The target is small ribosomal subunit protein bS20 from Flavobacterium johnsoniae.

Target sequence: MANHKSALKRIRSNEKRRVLNRYQHKTTRNAIKALRLATDKSDAAAKLSTVISMIDKLAKKNIIHDNKASNLKSKLTKHVAKL

Starting nanobody, numbered sequentially along the chain: DVQLVESGGGLVQPGGSLRLSCAASGRTSRIMEMGWFRQAPGKEREFIGAIQWEDGSTYYALSEKGRFTISRDNSKNTLYLQMNSLRPEDTAVYYCAAGVSIDSREEEDFDYWGQGTLVTVSS

The two are predicted to dock like this:
Amino acid sequence: MANHKSALKRIRSNEKRRVLNRYQHKTTRNAIKALRLATDKSDAAAKLSTVISMIDKLAKKNIIHDNKASNLKSKLTKHVAKL
Amino acid sequence: DVQLVESGGGLVQPGGSLRLSCAASGRTSRIMEMGWFRQAPGKEREFIGAIQWEDGSTYYALSEKGRFTISRDNSKNTLYLQMNSLRPEDTAVYYCAAGVSIDSREEEDFDYWGQGTLVTVSS
Repeated sequence: MANHKSALKRIRSNEKRRVLNRYQHKTTRNAIKALRLATDKSDAAAKLSTVISMIDKLAKKNIIHDNKASNLKSKLTKHVAKL
Repeated sequence: DVQLVESGGGLVQPGGSLRLSCAASGRTSRIMEMGWFRQAPGKEREFIGAIQWEDGSTYYALSEKGRFTISRDNSKNTLYLQMNSLRPEDTAVYYCAAGVSIDSREEEDFDYWGQGTLVTVSS
């Protein structure tokens, strides 16, 4: 039979992890949006590397799949290049 | 900019089926995802589901019971909602939405909206 205190600690830890992942996911979604809506190349280029890093972190935490992360980075890079 | 036009709403009997369409026009290359919401009288707008435009992957509200299917016709920039086994509680205005990011679920996550199409489920 599982330790009652250990089970409660695990539930609380899982909830904290879910909240942090949701925050990181939302922050990344907002950064992608800002980059996609940008019209100034200089501004977008300054932000691109940061957004790519945010996408990589989501993939590392398995919040998004590696293939999705690669497709996103490619499209955002091409978007900025066309501005 | 991006314009969304829903169609296919109407009156349907309980247990029936209905297919809604949403045509996107304008700067459609900006769209990364499209989805469906609905709003019953006196209620908040409720997320149904969405599709990532490039790869066609779908995701649905956690409360969705599998009666609704989202699909697309990429060549026509058209989103579909197939609704089966309709019930009176499905009566609502159905809205098409489009976003420029990923994994959007909340009303605030979507950037473009249609005017809505009314679906009435009544015997």

All structures and binding changes described here are a computational model's predictions, not experimental observations.

## Design 1: D109M

D109, in the binder's CDR3 loop, forms a salt bridge with target R29. Replacing it with methionine is expected to hurt binding, so the starting sequence remains the baseline, the best design so far. The model cannot place this variant reliably, but losing the negative charge opposite the arginine is a likely cause.

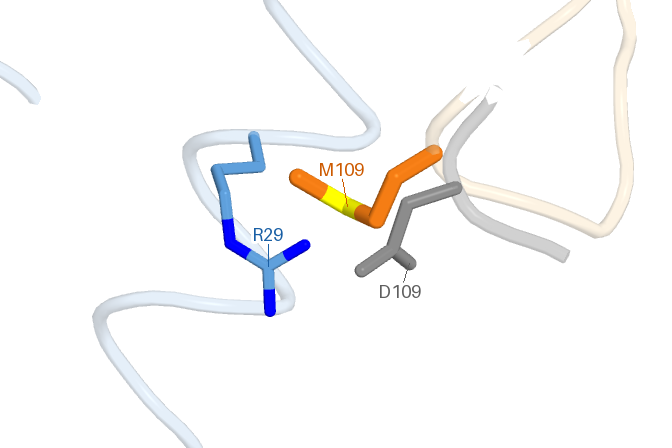
D109M overlaid on the baseline pose near target R29, with the old side chain gray, the new one orange and target residues blue. In every panel, a dashed line is a polar contact in that particular model; some don't hold up in repeat predictions, and the text doesn't count them.

## Design 2: I102F

Binder I102, also in CDR3, rests against target R29, I32, K68 and L72. Phenylalanine is expected to help, and I102F enters the baseline. The ring trades target K68 for H25 and keeps the other contacts, while binder D109 gains a backbone hydrogen bond to target K33. A broad aromatic side chain probably fills this largely nonpolar site better.

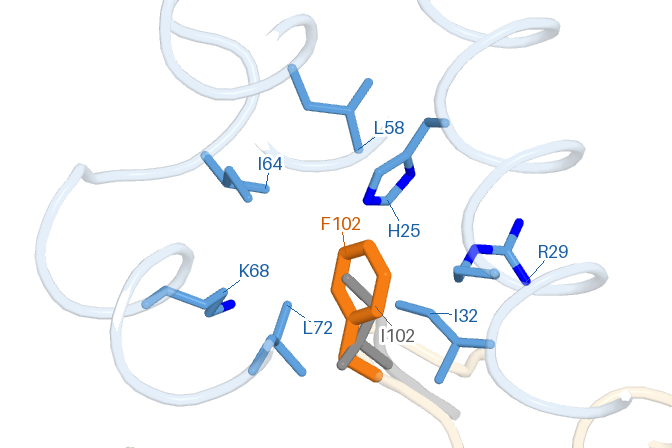
I102F among target H25, R29, I32, K68 and L72.

## Design 3: R30I

In the current baseline, R30 of the binder's CDR1 only grazes target L37. Isoleucine is expected to make little difference and is not kept. Its backbone hydrogen-bonds to target R36, and binder E108 gains a salt bridge with target K26. The arginine side chain seems to contribute little here.

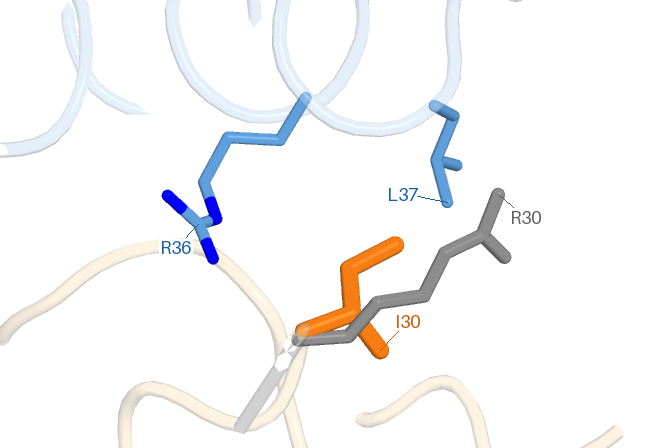
R30I beside target R36 and L37.

## Design 4: V100E

CDR3 residue V100 lies against target K33, R36 and L37. Glutamate here is expected to hurt badly, and valine stays. No dependable pose emerges. Despite the positive charges nearby, the site may favor nonpolar contact, since lysine and arginine both have hydrocarbon stems.

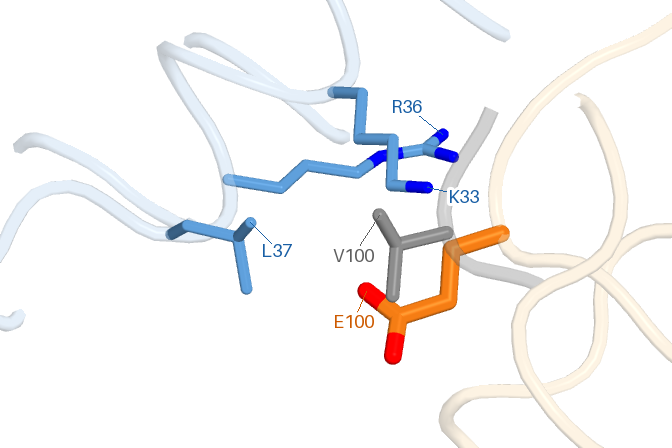
V100E with target K33, R36 and L37.

## Design 5: D103Y

In CDR3, D103 touches and hydrogen-bonds to target H25 and forms a salt bridge with target K68. The switch to tyrosine is expected to hurt severely and is dropped. The bound arrangement is uncertain, but a bulky neutral ring probably cannot replace a compact charge partner.

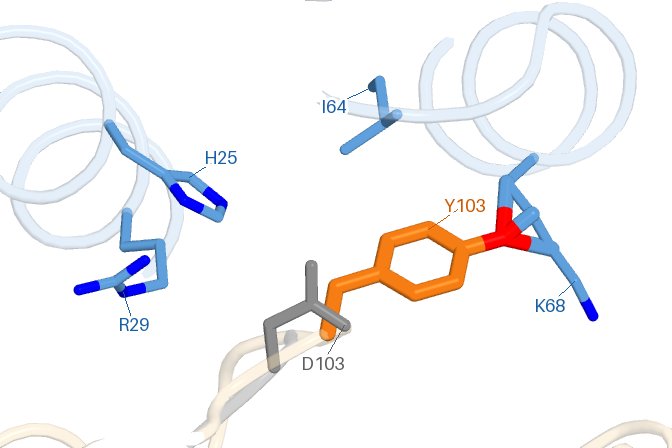
D103Y near target H25, R29, I64 and K68.

## Design 6: S101D

S101 in CDR3 sits against target R29 and hydrogen-bonds to its backbone. Aspartate is expected to hurt greatly, leaving the baseline as it is. The model settles on no clear pose. Serine's hydroxyl can donate a hydrogen bond to a backbone carbonyl and a charged carboxylate cannot, which may explain the loss.

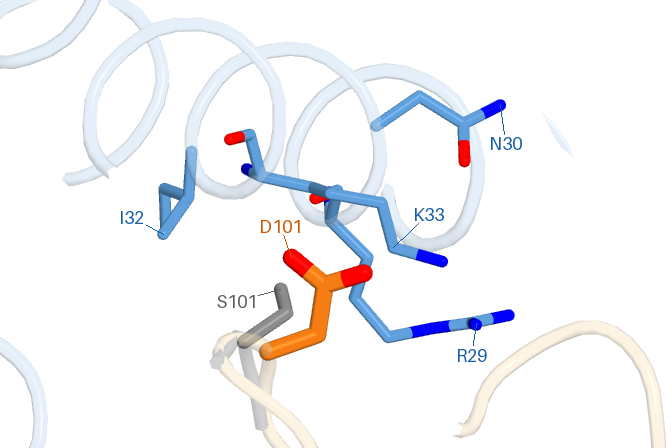
S101D overlaid on the baseline pose beside target R29, N30, I32 and K33.

## Design 7: F102Y

Binder F102 contacts target H25, R29, I32 and L72. Adding a hydroxyl to its ring is expected to hurt, so phenylalanine stays.

Tyrosine hydrogen-bonds to target H25 and also reaches I64 and K68, while binder E106 and E108 gain salt bridges with target K26. However, binder D103 loses its hold on target H25, and binder S101 its packing against target R29. The new contacts may be worth less than those they displace.

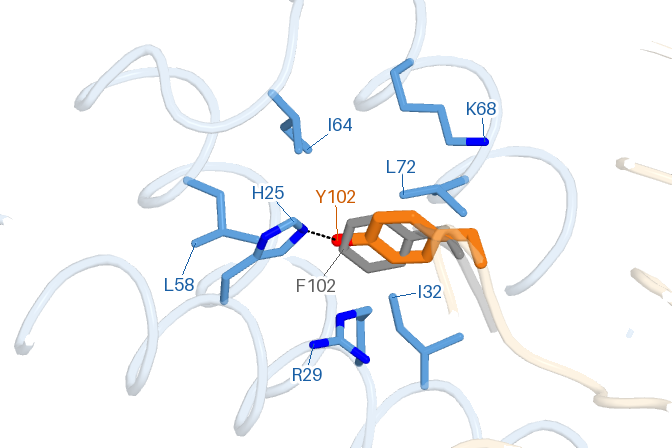
F102Y among target H25, R29, I32, I64, K68 and L72.

## Design 8: S101Q

Glutamine replaces binder S101, the hydrogen-bond partner of the target's R29 backbone. This change is expected to hurt and is set aside. The longer side chain lies against target R29 and K33 without making that bond. Binder F102 gains a backbone hydrogen bond to target R29, but target K33 loses its hydrogen bond with binder D109 and its packing with binder D111. Glutamine may be too long for this spot.

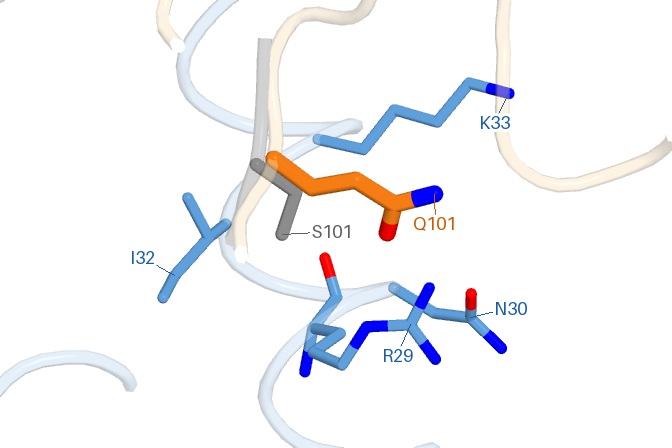
S101Q with target R29, N30, I32 and K33.

## Design 9: G99S

G99 in CDR3 has no consistent contact with the target. Serine is expected to help, and the baseline becomes G99S+I102F.

The new residue hydrogen-bonds to target R29, as does the backbone of binder F102. Binder R30 and D103 gain packing against target L37 and K68, respectively, while binder V100 loses target R36 and binder D109 its backbone bond to target K33. Serine probably helps hold the target's R29 in place and may also stiffen the loop.

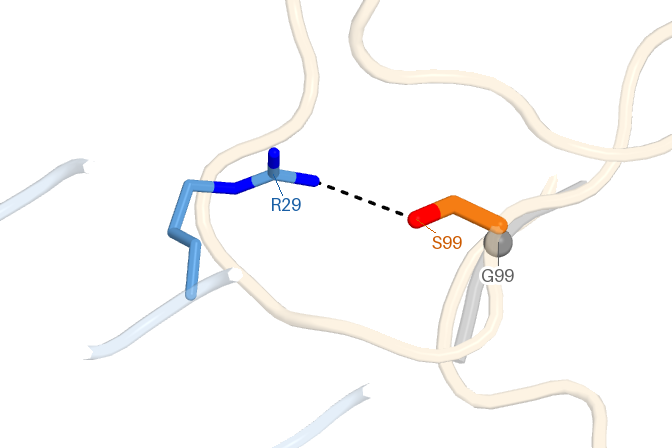
G99S next to target R29.

## Design 10: D109Y

Binder D109 now engages target R29 through packing, a backbone hydrogen bond and a salt bridge. Tyrosine is expected to hurt badly and is not adopted. Its pose is unresolved. Like methionine, it removes the charge, and its ring may crowd the site as well.

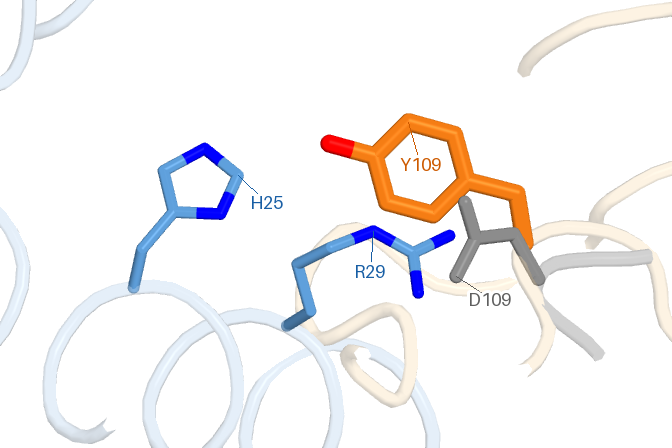
D109Y overlaid on the baseline pose near target H25 and R29.

## Design 11: Y112V

At the end of CDR3, Y112 only brushes target L37. Valine in its place is expected to hurt severely, so tyrosine remains. The variant has no reliable pose, and so faint a contact does not explain the result. Tyrosine might instead support the shape of the loop.

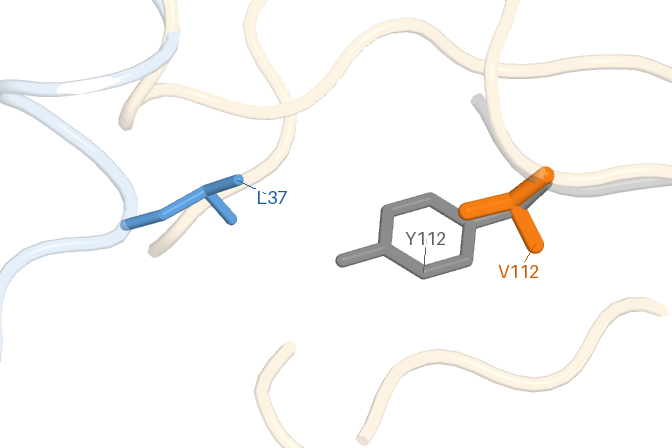
Y112V overlaid on the baseline pose beside target L37.

## Design 12: F102L

Binder F102 now nestles among target H25, T28, R29, I32 and L72, with its backbone hydrogen-bonded to R29. Swapping it for leucine is expected to hurt greatly, and the baseline stands. No convincing complex is predicted. Leucine is hydrophobic too, which suggests that the ring's size and flat shape matter.

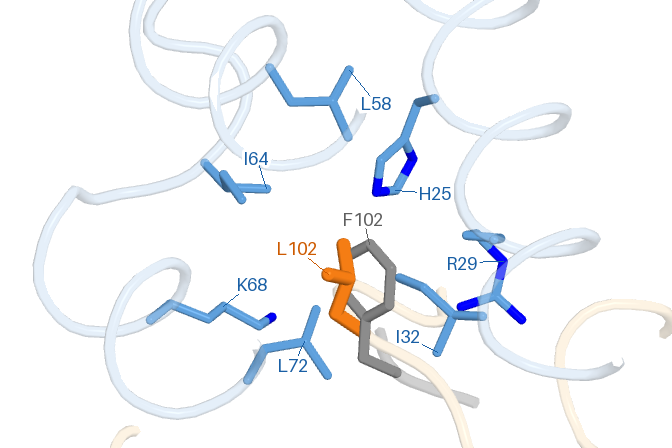
F102L among target H25, R29, I32 and L72.

## Design 13: S101G

This change removes the side chain of binder S101, which touches target R29 and bonds to its backbone. It is expected to hurt badly and is discarded. The model cannot position the variant with confidence. Glycine adds flexibility and, like aspartate and glutamine, lacks the short hydroxyl group this position appears to need.

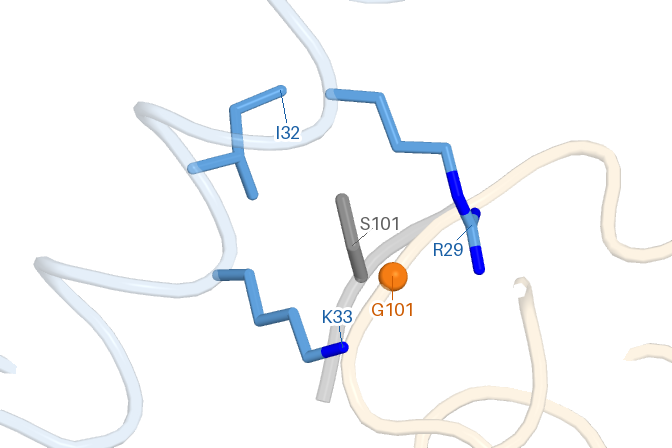
S101G near target R29, I32 and K33.

## Design 14: D103L

Binder D103 lies against target H25 and K68, with a hydrogen bond to the first and a salt bridge to the second. Leucine is expected to hurt severely, so aspartate is retained. The pose is again uncertain. Leucine branches much as aspartate does, so lost polar bonds are a likelier explanation than bulk alone, in keeping with the tyrosine result.

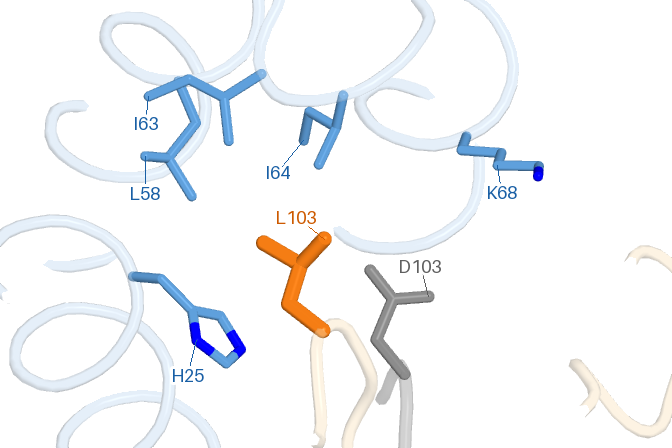
D103L with target H25, I64 and K68.

## Design 15: F102M

Methionine replaces the binder's F102 ring, which meets target H25, T28, R29, I32 and L72. The change is expected to hurt and is not carried forward. Methionine reaches the same residues and keeps the backbone bond to target R29, though binder D103 loses its packing against target K68. A flexible chain probably fills the space less snugly than a rigid ring.

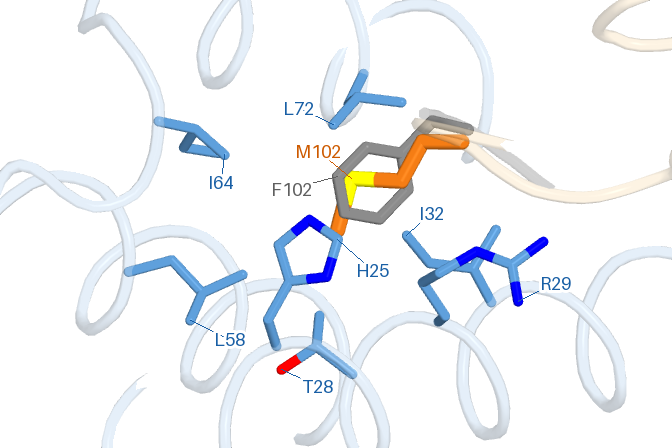
F102M among target H25, T28, R29, I32 and L72.

## Design 16: V100L

In this baseline, binder V100 touches target K33 and L37. Lengthening it to leucine is expected to help, and V100L joins the baseline.

Leucine keeps both partners. Elsewhere, binder R30 gains a hydrogen bond to the backbone of target L37, and D55 in CDR2 a salt bridge with target K75. Binder D103 loses its packing against target K68, and binder E108 its salt bridge with target K26. Fuller nonpolar contact is a plausible reason and fits the glutamate result, though the other shifts may contribute.

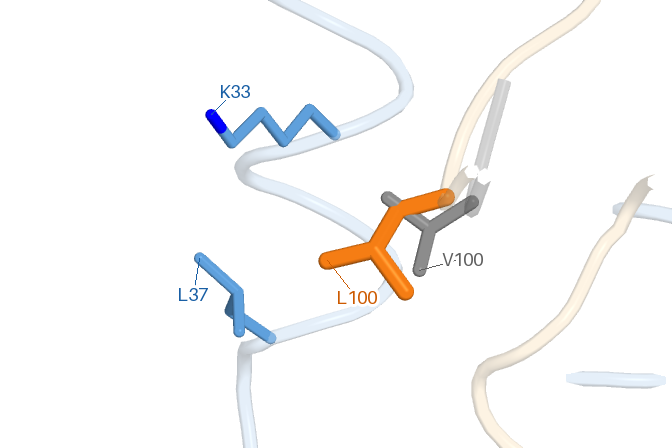
V100L beside target K33 and L37.

## Design 17: D111W

CDR3 residue D111 rests against target K33 and forms a salt bridge with it. Tryptophan is expected to hurt greatly, so aspartate stays. The ring still touches the lysine but cannot pair with its charge, and binder S99 and D109 lose hydrogen bonds to target R29. Its bulk may disturb the surrounding loop.

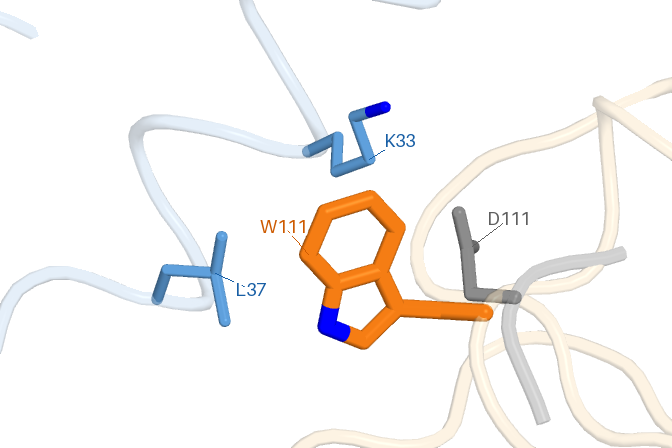
D111W with target K33 and L37.

## Design 18: S99F

Binder S99 hydrogen-bonds to target R29. Phenylalanine here is expected to hurt badly, and serine is kept. No trustworthy pose results. The ring lacks the hydroxyl and is probably too large for a position that accommodates glycine and serine.

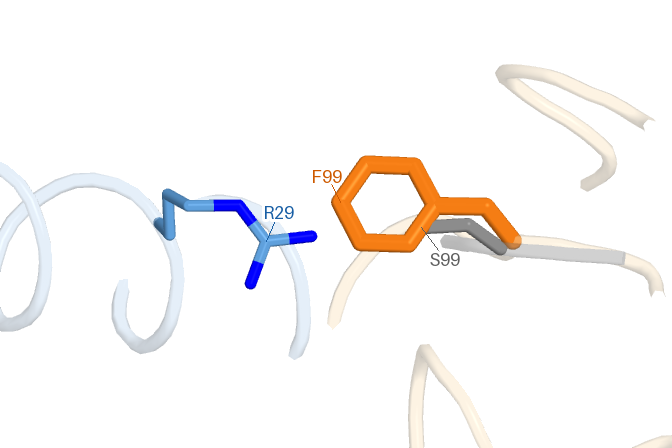
S99F overlaid on the baseline pose next to target R29.

## The resulting nanobody

The best design overall is G99S+V100L+I102F. Together these changes are expected to help binding greatly relative to the start, and the interface is predicted with confidence.

Final sequence: DVQLVESGGGLVQPGGSLRLSCAASGRTSRIMEMGWFRQAPGKEREFIGAIQWEDGSTYYALSEKGRFTISRDNSKNTLYLQMNSLRPEDTAVYYCAASLSFDSREEEDFDYWGQGTLVTVSS

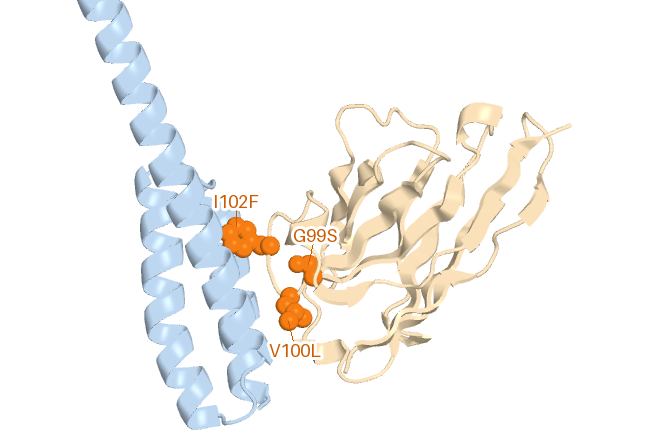
The whole final complex, with the target pale blue, the binder pale orange and the side chains of G99S+V100L+I102F as orange spheres.

## What this target wants

The predictions favor a CDR3 that combines nonpolar packing on the target's helices with well-placed polar groups, especially around target R29. Binder position 102 does best with phenylalanine, set among target H25, T28, R29, I32 and L72. Binder position 100 favors leucine against target K33 and L37. Serines at binder positions 99 and 101 supply compact hydrogen-bond partners for target R29.

Binder D103, D109 and D111 are best left as aspartates, paired with target K68, R29 and K33, respectively. Around this core, CDR1 contacts target R36, L37 and L76, and CDR2 meets target K75. Of the residues in those two loops, only R30 is varied, with little predicted effect.

The predictions argue against replacing the three aspartates with hydrophobic or aromatic residues, and against adding acids at binder positions 100 or 101 simply because the target is basic. They also disfavor a large ring at binder position 99, lengthening or removing the S101 side chain, exchanging F102 even for similar residues, and shrinking Y112 to valine, however little it touches the target.